The target is a bacterial dinitrogenase iron-molybdenum cofactor biosynthesis domain-containing protein.

Target sequence: MLIACATDNGTEFCIRHFGDAIYYDIYEIDSNSIVFINRIENTTEEEKKHADPNKAKGILSILKKENINIAITKVFGPNIKRISKKLLPVISENILIEESLNELQKNYDLLLNILSKSNHSYFDLLSNKEVILNE

Starting minibinder: MWRRFPMPVLRPEGGRIRLALLQPAGDPALEEAFRRIARRARTAREALRAAKAYLRRVGREDQPFMILPAN

The predicted pose of the binder on its target:
């Protein structure tokens, strides 16, 4: 499963809302491996080029196009419901990406089950529980 | 720090992936295999495929490993 980590530095989650990170570091996780794949830069570059007429904005559409299953960060902000329609949000109180990805991997089978159901939910990494958003 | 990862860990160094962590668990076949993977792979995806293929060949598909970004 492919996981986007919202970050400014590659080691810690960005503490601003999910859409405000400088980078989205992509990891691939399965039951026995954690692998850094690539870095996606935020639309900040598009703003430097002035408004892109092709509407290539919105980090969610980019992540969806890249088949990202999970977005993990400390804070999602008020858009967490809209985000949950496209991928699974994971809230991590621990801002250290490496530690949080290790903890996420421990829940690999549970996460696969959650992803298969197309829930409107998020996953809380502190409690290791799915939280339903549409109740 | 690295002691929190009792598993092979690959990390790019000088444009190559190299094995960054070995626990004192004394598994020389695993260490040698991952060292070979690190020398030959040019990308994280190549190293991932090679590691998975090796582990399947030797019946150790549950062996944990990591591939980290460059420092």
């Amino acid at each position: 499963m492919l996981i986007a980590c919202a970050t400014d530095n590659g080691t810690e989650f960005c503490i601003r809302h999910f859409g405000d990170a400088i980078y989205y570091d992509i990891y691939e996780i399965d039951s026995n491996s954690i692998v850094f794949i690539n870095r996606i830069e935020n639309t900040t570059e598009e703003e430097k080029k002035h408004a892109d007429p092709n509407k290539a904005k919105g980090i969610l559409s980019i992540l969806k196009k890249e088949n990202i299953n999970i977005a993990i960060t400390k804070v999602f902000g008020p858009n967490i419901k809209r985000i949950s329609k496209k991928l699974l949000p994971v809230i991590s109180e621990n801002i250290l990406i490496e530690e949080s990805l290790n903890e996420l991997q421990k829940n690999y089978d549970l996460l696969l089950n959650i992803l298969s159901k197309s829930n409107h939910s998020y996953f809380d990494l502190l409690s290791n529980k799915e939280v339903i958003l549409n109740e | 720090m690295w002691r929190r990862f009792p598993m092979p860990v690959l990390r790019p160094e000088g444009g190559r992936i190299r094995l960054a962590l070995l626990q004192p668990a004394g598994d020389p076949a695993l260490e040698e295999a991952f060292r070979r993977i690190a020398r030959r792979a040019r990308t994280a995806r190549e190293a991932l495929r090679a590691a998975k293929a090796y582990l399947r060949r030797v019946g150790r598909e549950d062996q944990p490993f990591m591939i980290l970004p460059a420092n």

All structures and all gains or losses in binding described here come from computation, and none has been checked by experiment.

The first step is M66W, and predicted affinity falls relative to the starting design, which serves as the parent until something beats it. M66 lies in the binder's third strand and rests against target I34. With tryptophan there, the complex can no longer be modelled reliably, perhaps because a broad, rigid ring fits poorly where a flexible methionine does well.

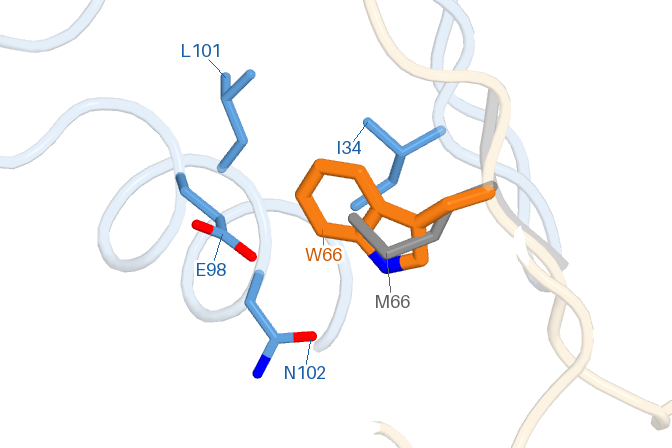
M66W near target I34, E98, L101 and N102, with the old side chain gray, the new one orange and target residues blue. In every panel, a dashed line is a polar contact in that particular model; a bond that most other predictions lack is treated as absent in the text.

Next comes F65N, which sharply lowers predicted affinity. F65, on the same strand, forms backbone hydrogen bonds with target N32 and I34, as paired β-strands do, while its ring lies against target S33. The variant has no dependable binding mode. Asparagine offers the same backbone groups, so the likely problems are the missing ring and its weaker preference for strands.

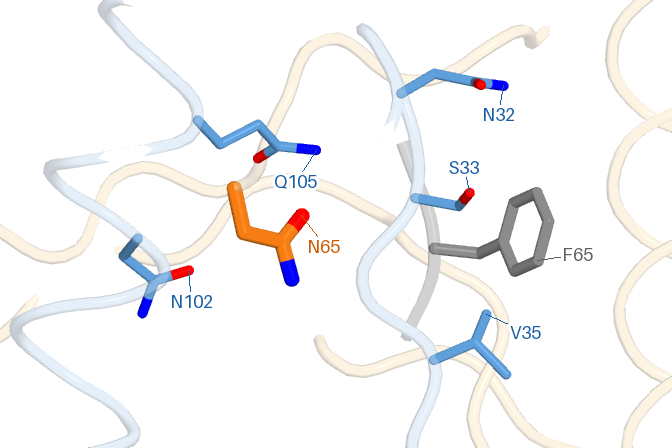
F65N overlaid on the parent's pose, near target N32, S33 and V35.

With K52R+E61Q+F65V+L68D, predicted affinity drops steeply. In the parent, K52 on the binder's second helix makes a salt bridge to target D30 and a hydrogen bond to target N32. Binder loop residue E61 reaches that asparagine through a backbone hydrogen bond, and L68 in the third strand only grazes target F36 and E98. The variant's placement is uncertain. Losing the F65 ring is a suspect, but the replacements cannot be separated.

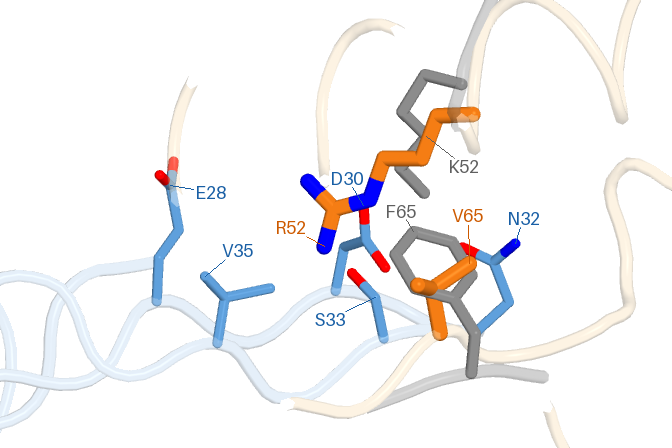
F65V and K52R superimposed on the parent's pose, with target D30, N32, S33 and V35.

R4K+F5H+F65Y+I67T also brings a large fall in predicted affinity. In the binder's first strand, R4 has no lasting target contact and F5 leans on target E98. Binder I67 continues the strand pairing with target I34 and F36, and its side chain covers target V35. No convincing complex emerges, possibly because several nonpolar side chains become more polar at once.

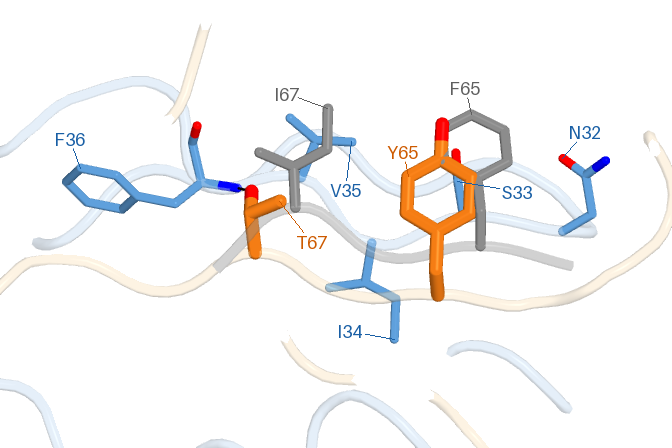
I67T and F65Y beside target N32, S33, I34, V35 and F36.

F65E on its own cuts predicted affinity heavily and leaves the binding mode unresolved. A carboxylate now stands in for the ring that lies on target S33. It would be costly to bury, and together with the asparagine result this suggests that the position needs a nonpolar side chain.

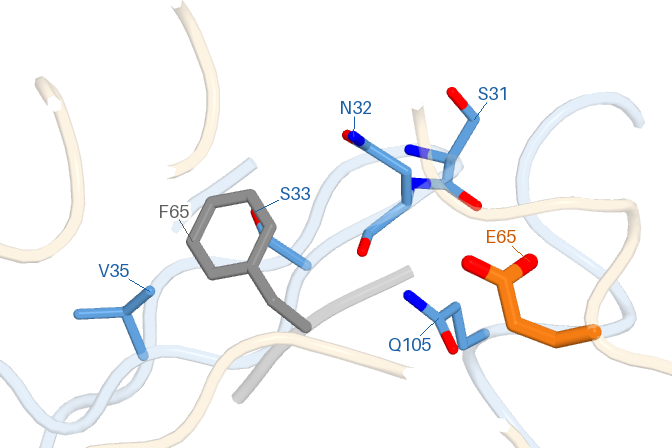
F65E placed on the parent's pose, near target N32, S33 and V35.

For F5L+K52P+E61D+D62E, predicted affinity goes down, and no trustworthy arrangement is found. Binder D62 is a loop residue that only brushes target N32, so K52P looks like the more disruptive change. Proline cannot form lysine's salt bridge to target D30 and tends to distort helices, although that replacement is not tested alone.

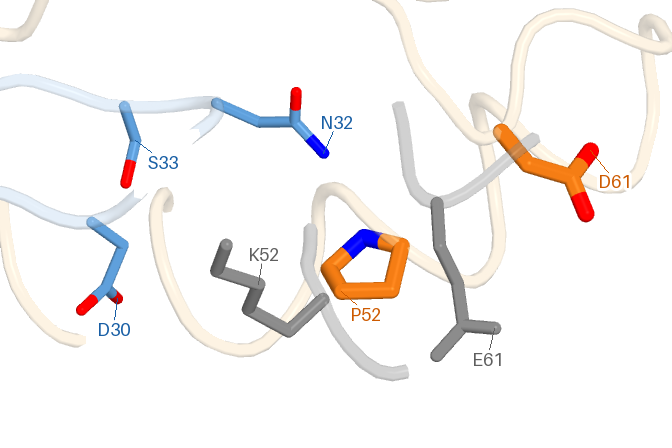
K52P and E61D with target D30, N32 and S33.

F65I lowers predicted affinity. Isoleucine keeps the backbone hydrogen bonds to target N32 and I34 but gives up the packing on target S33. Elsewhere, binder K52 loses its hydrogen bond to target N32, and binder M66 gains contact with target E98. The fall is smaller than with asparagine or glutamate, suggesting that a hydrophobic, strand-friendly residue preserves the pairing while the phenyl ring adds something more.

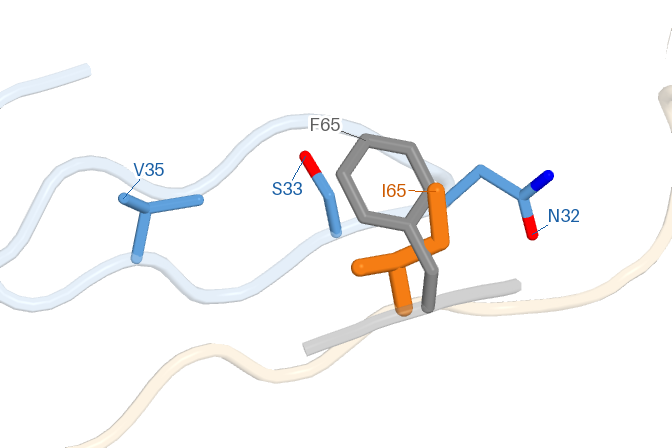
F65I next to target N32, S33 and V35.

A44R raises predicted affinity and becomes the parent. Alanine, on the binder's second helix, hardly reaches target V35 and F36. Arginine hydrogen-bonds to the backbone of target F36 and I37 and lies against F36, so its length and hydrogen-bond donors appear to suit this exposed strand edge. The binder also shifts: its M7 meets target E99, its R11 forms a salt bridge with target E98 and its F65 contacts target N32, while its Q63 loses a backbone hydrogen bond to N32. Some of the gain may come from that repositioning.

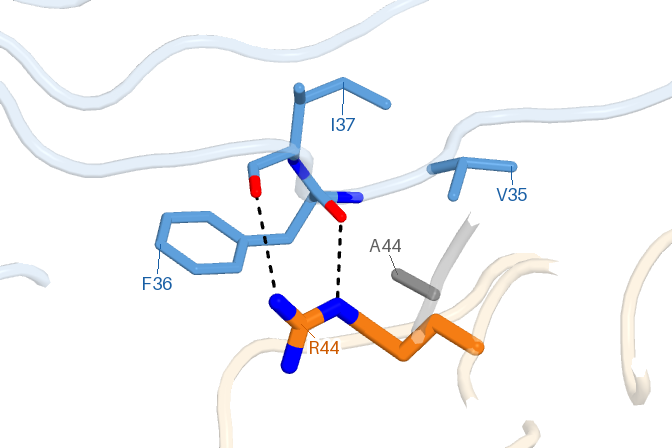
A44R alongside target V35, F36 and I37.

P12A+K52R+E61P+P64N leaves predicted affinity essentially unchanged, so the parent stays. Binder loop position 12 has no steady target contact either way. R52 keeps lysine's interactions and adds a hydrogen bond to target S33, and P61 retains the backbone bond to target N32. Binder loop residue P64 is only marginally in contact, whereas N64 sits against target N32 and hydrogen-bonds to target Q105 and the S33 backbone.

The binder moves, bringing its F5 onto target E98 and its M66 from target E98 to N102, while its M7 leaves target E99 and its F65 stops packing on target N32. These gains and losses may cancel.

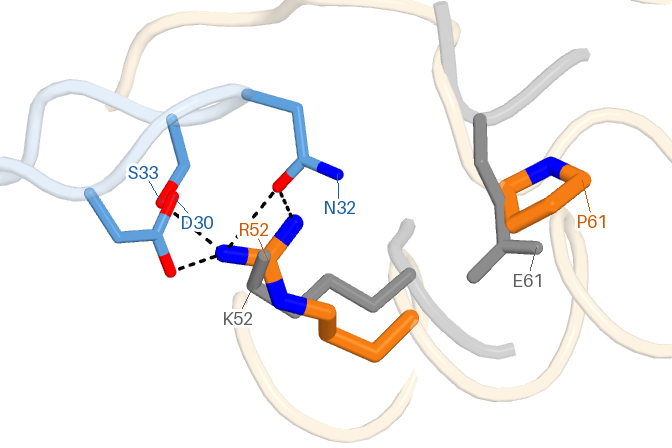
K52R and E61P near target D30, N32 and S33.

With L48F+E61L+P64N, predicted affinity rises, and all three replacements are carried forward. F48, on the binder's second helix, covers target V35 as leucine does, with a larger nonpolar surface. L61 keeps the backbone bond to target N32, and N64 again engages target N32, S33 and Q105, using an amide that proline lacks. Binder Q63 recovers its bond to target N32, while the M7 contact with target E99 and the F65 packing on target N32 disappear. Since N64 brings no net gain in the previous combination, it cannot take sole credit.

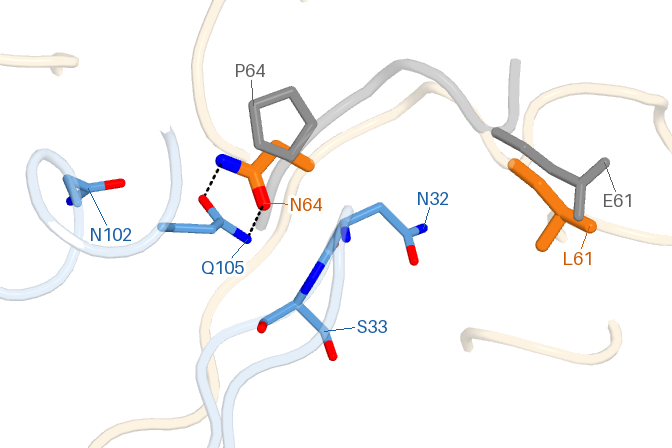
P64N and E61L with target N32, S33, N102 and Q105.

Predicted affinity falls a long way with R11Q+L22M+L68I, and the model cannot settle on a complex. In this parent, binder loop residue R11 has no persistent target contact, L22 in the second strand skims target N102, and L68 rests on target E98. Isoleucine's branching near the backbone might upset that last fit, but the contacts do not explain so large a loss.

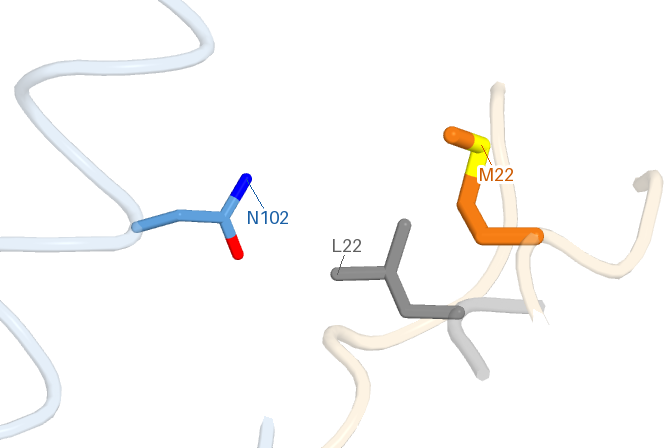
L22M overlaid on the parent's pose, beside target N102.

R4Y+P6Q+N64D+F65Y produces a steep decline in predicted affinity, with no reliable docking geometry. In the parent's first strand, R4 is at the fringe of target K106 and P6 sits against target N102. Aspartate at binder position 64 removes the side-chain hydrogen-bond donor and puts negative charge near target D30, while tyrosine adds a hydroxyl to the sensitive ring at 65. Either could contribute.

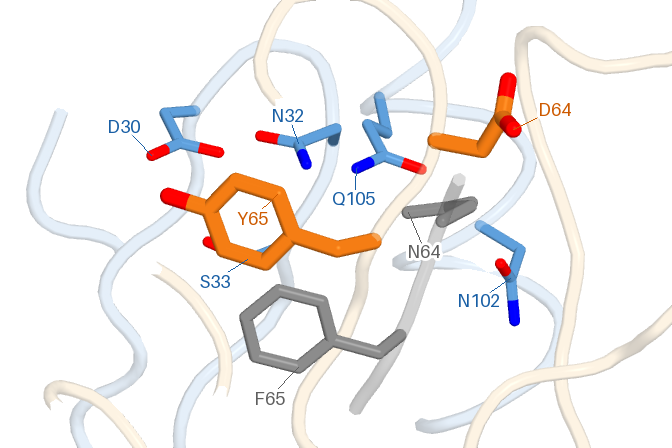
F65Y and N64D superimposed on the parent's pose, near target D30, N32, S33 and Q105.

W2Y alone sends predicted affinity far down, and the binder's position becomes uncertain. W2, in the binder's first strand, makes no sustained contact with the target, so the interface offers no explanation. An effect on the binder's own fold is possible.

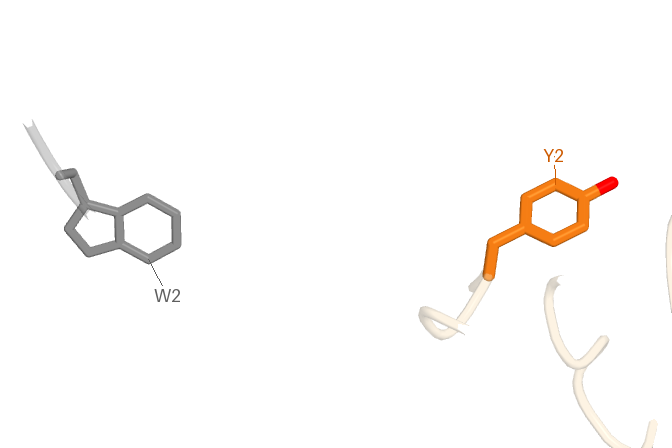
W2Y placed on the parent's pose, with no target residue close enough to draw.

W2Y+V9N+P12A+I17P lifts predicted affinity, and this variant takes over as parent. Binder Y2 just reaches target N102, and loop residues N9 and A12, like their predecessors, have no steady target contact. P17, also in a binder loop, lies against target F36, which isoleucine does not. Binder L19 joins it there, R44 moves its packing from target F36 to V35, and R4 gains a salt bridge with target E98.

Proline and leucine are good partners for an aromatic face, which may explain the gain, though no replacement is shown to be responsible. Given the result for W2Y alone, its effect evidently depends on the surrounding sequence.

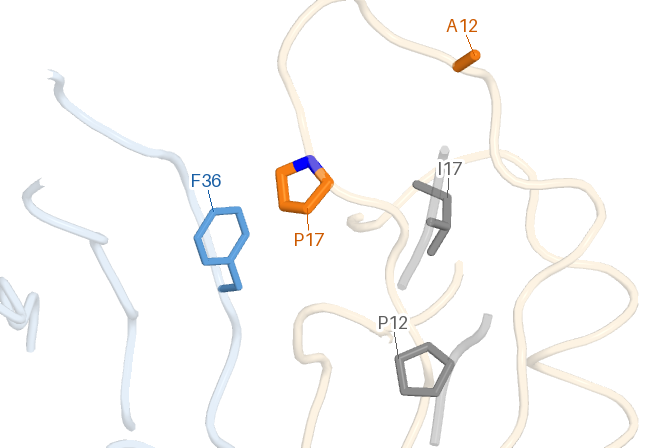
I17P and P12A with target F36, the old binder overlaid on the new pose.

Q63R+F65Y+M66A+I67T causes a major loss of predicted affinity and yields no credible complex. Binder Q63 has a backbone hydrogen bond to target N32, and the other replacements all sit in the pairing strand. Alanine would give up much of M66's contact with target I34 and E98, and threonine would put a hydroxyl against target V35. Weaker packing along the strand is a plausible cause.

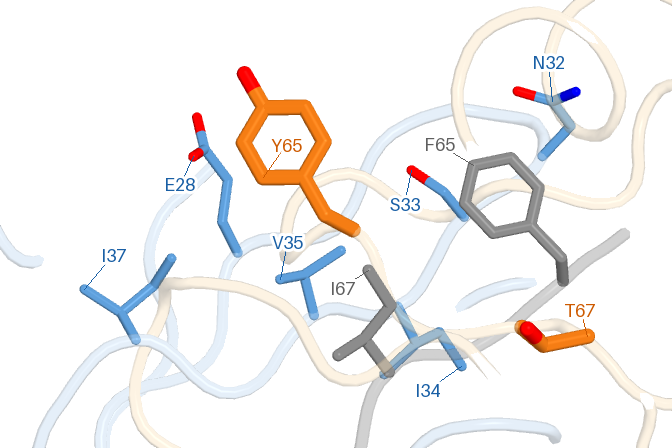
I67T and F65Y laid over the parent's pose, along target N32, S33, I34 and V35.

Predicted affinity also plunges with L22V+L61V+M66G, and the binding mode is undefined. In the parent, L22 is only lightly in touch with target E98, and L61 bonds to target N32 through the backbone. M66G seems the likeliest cause, since glycine removes the side chain covering target I34 and E98 and loosens the strand, but it is not isolated here.

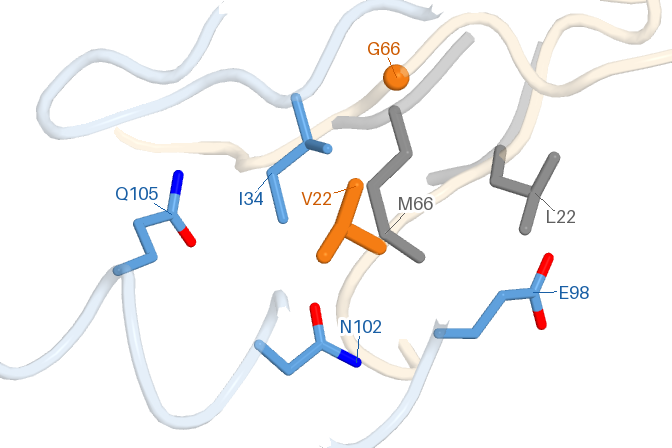
M66G and L22V near target I34, E98, N102 and Q105.

Y2K lowers predicted affinity greatly, leaving no well-defined complex. Binder Y2 makes only a glancing contact with target N102, too little to account for the result. As with W2Y, the position may matter through the binder's own structure.

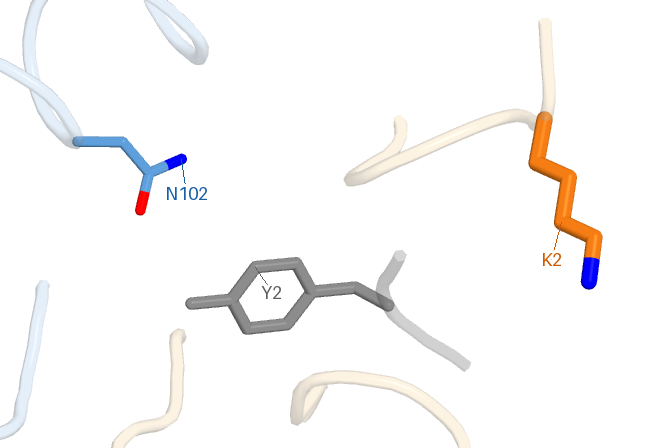
Y2K overlaid on the parent's pose, near target N102.

With R44I+N64Q+F65H+M66H, predicted affinity is far below the parent's, and the complex is again poorly determined. Isoleucine cannot reproduce R44's side-chain hydrogen bonds to the backbone of target F36 and I37. Glutamine lengthens the amide that serves target S33 and Q105, and the histidines make the pairing strand more polar. Any of these could matter.

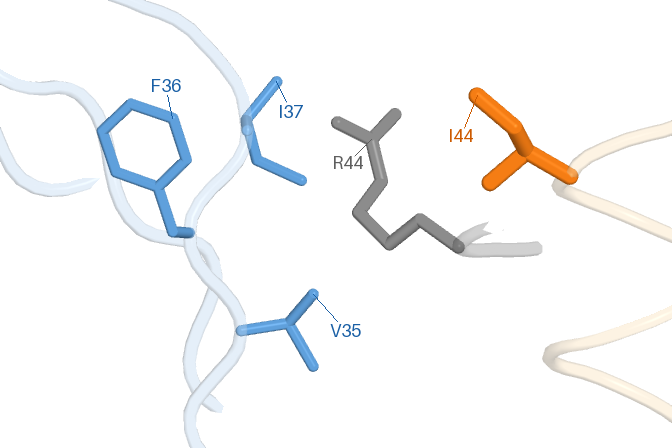
R44I superimposed on the parent's pose, beside target V35, F36 and I37.

R44T+N64D+L68R leads to a large drop in predicted affinity. Binder T44 contacts target F36 and hydrogen-bonds to its backbone, but loses arginine's hold on target V35 and I37. D64 gives up asparagine's hydrogen bonds and only skirts target S31 and N32. R68 trades leucine's packing on target Y27 and E98 for a salt bridge with E98. The binder shifts, its R4 loses the salt bridge to that same glutamate, and its P17 and L19 leave target F36. The new charge pair apparently cannot make up for these losses.

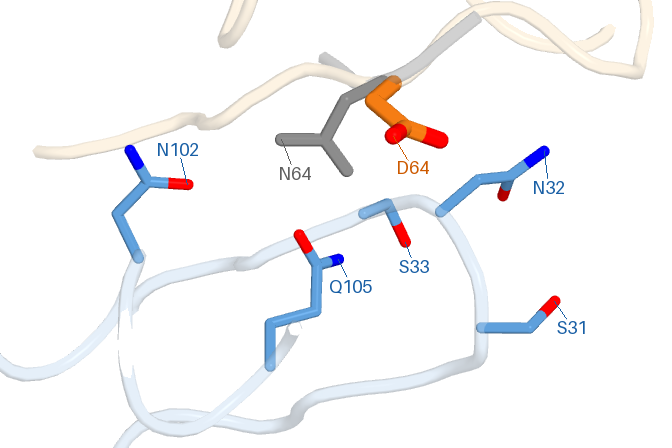
N64D with target S31, N32, S33, N102 and Q105.

The best design overall is the parent established by W2Y+V9N+P12A+I17P, which also carries A44R and L48F+E61L+P64N. Its predicted affinity is far above that of the starting design, and its interface is modelled with confidence.

Final sequence: MYRRFPMPNLRAEGGRPRLALLQPAGDPALEEAFRRIARRARTRREAFRAAKAYLRRVGRLDQNFMILPAN

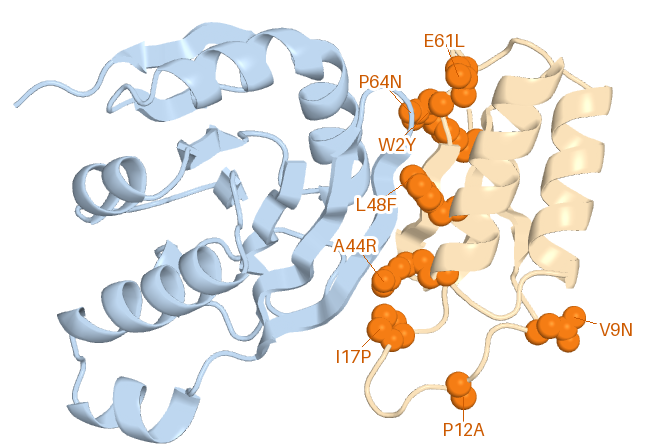
The final complex, with the target pale blue, the binder pale orange and side chains that differ from the start shown as orange spheres.

The predictions favor a binder that pairs its backbone with target N32, I34 and F36 and covers that stretch with nonpolar side chains. That means phenylalanine at binder position 65 over target S33, methionine at 66 against target I34 and E98, and hydrophobic residues at 48 and 67 over target V35. Binder P17, L19 and P69 surround target F36, and binder L68 lies on target Y27 and E98.

Around this core, the predictions favor well-placed polar groups. The clearest case is arginine at binder position 44, reaching the backbone of target F36 and I37. The best design also has a positive residue at 52 for target D30, asparagine at 64 for target S33 and Q105, and arginine at 4 for target E98. Binder positions 61 and 63 hold target N32 through backbone bonds, and 61 keeps its bond with quite different side chains.

The replacements to avoid, according to the predictions, are polar or charged residues at binder position 65 and tryptophan at 66. Shrinking 66, threonine at 67, aspartate at 64 and removing R44 also look unfavorable, though they appear only in combinations. Even a position that hardly meets the target, such as binder residue 2, is not necessarily safe to change.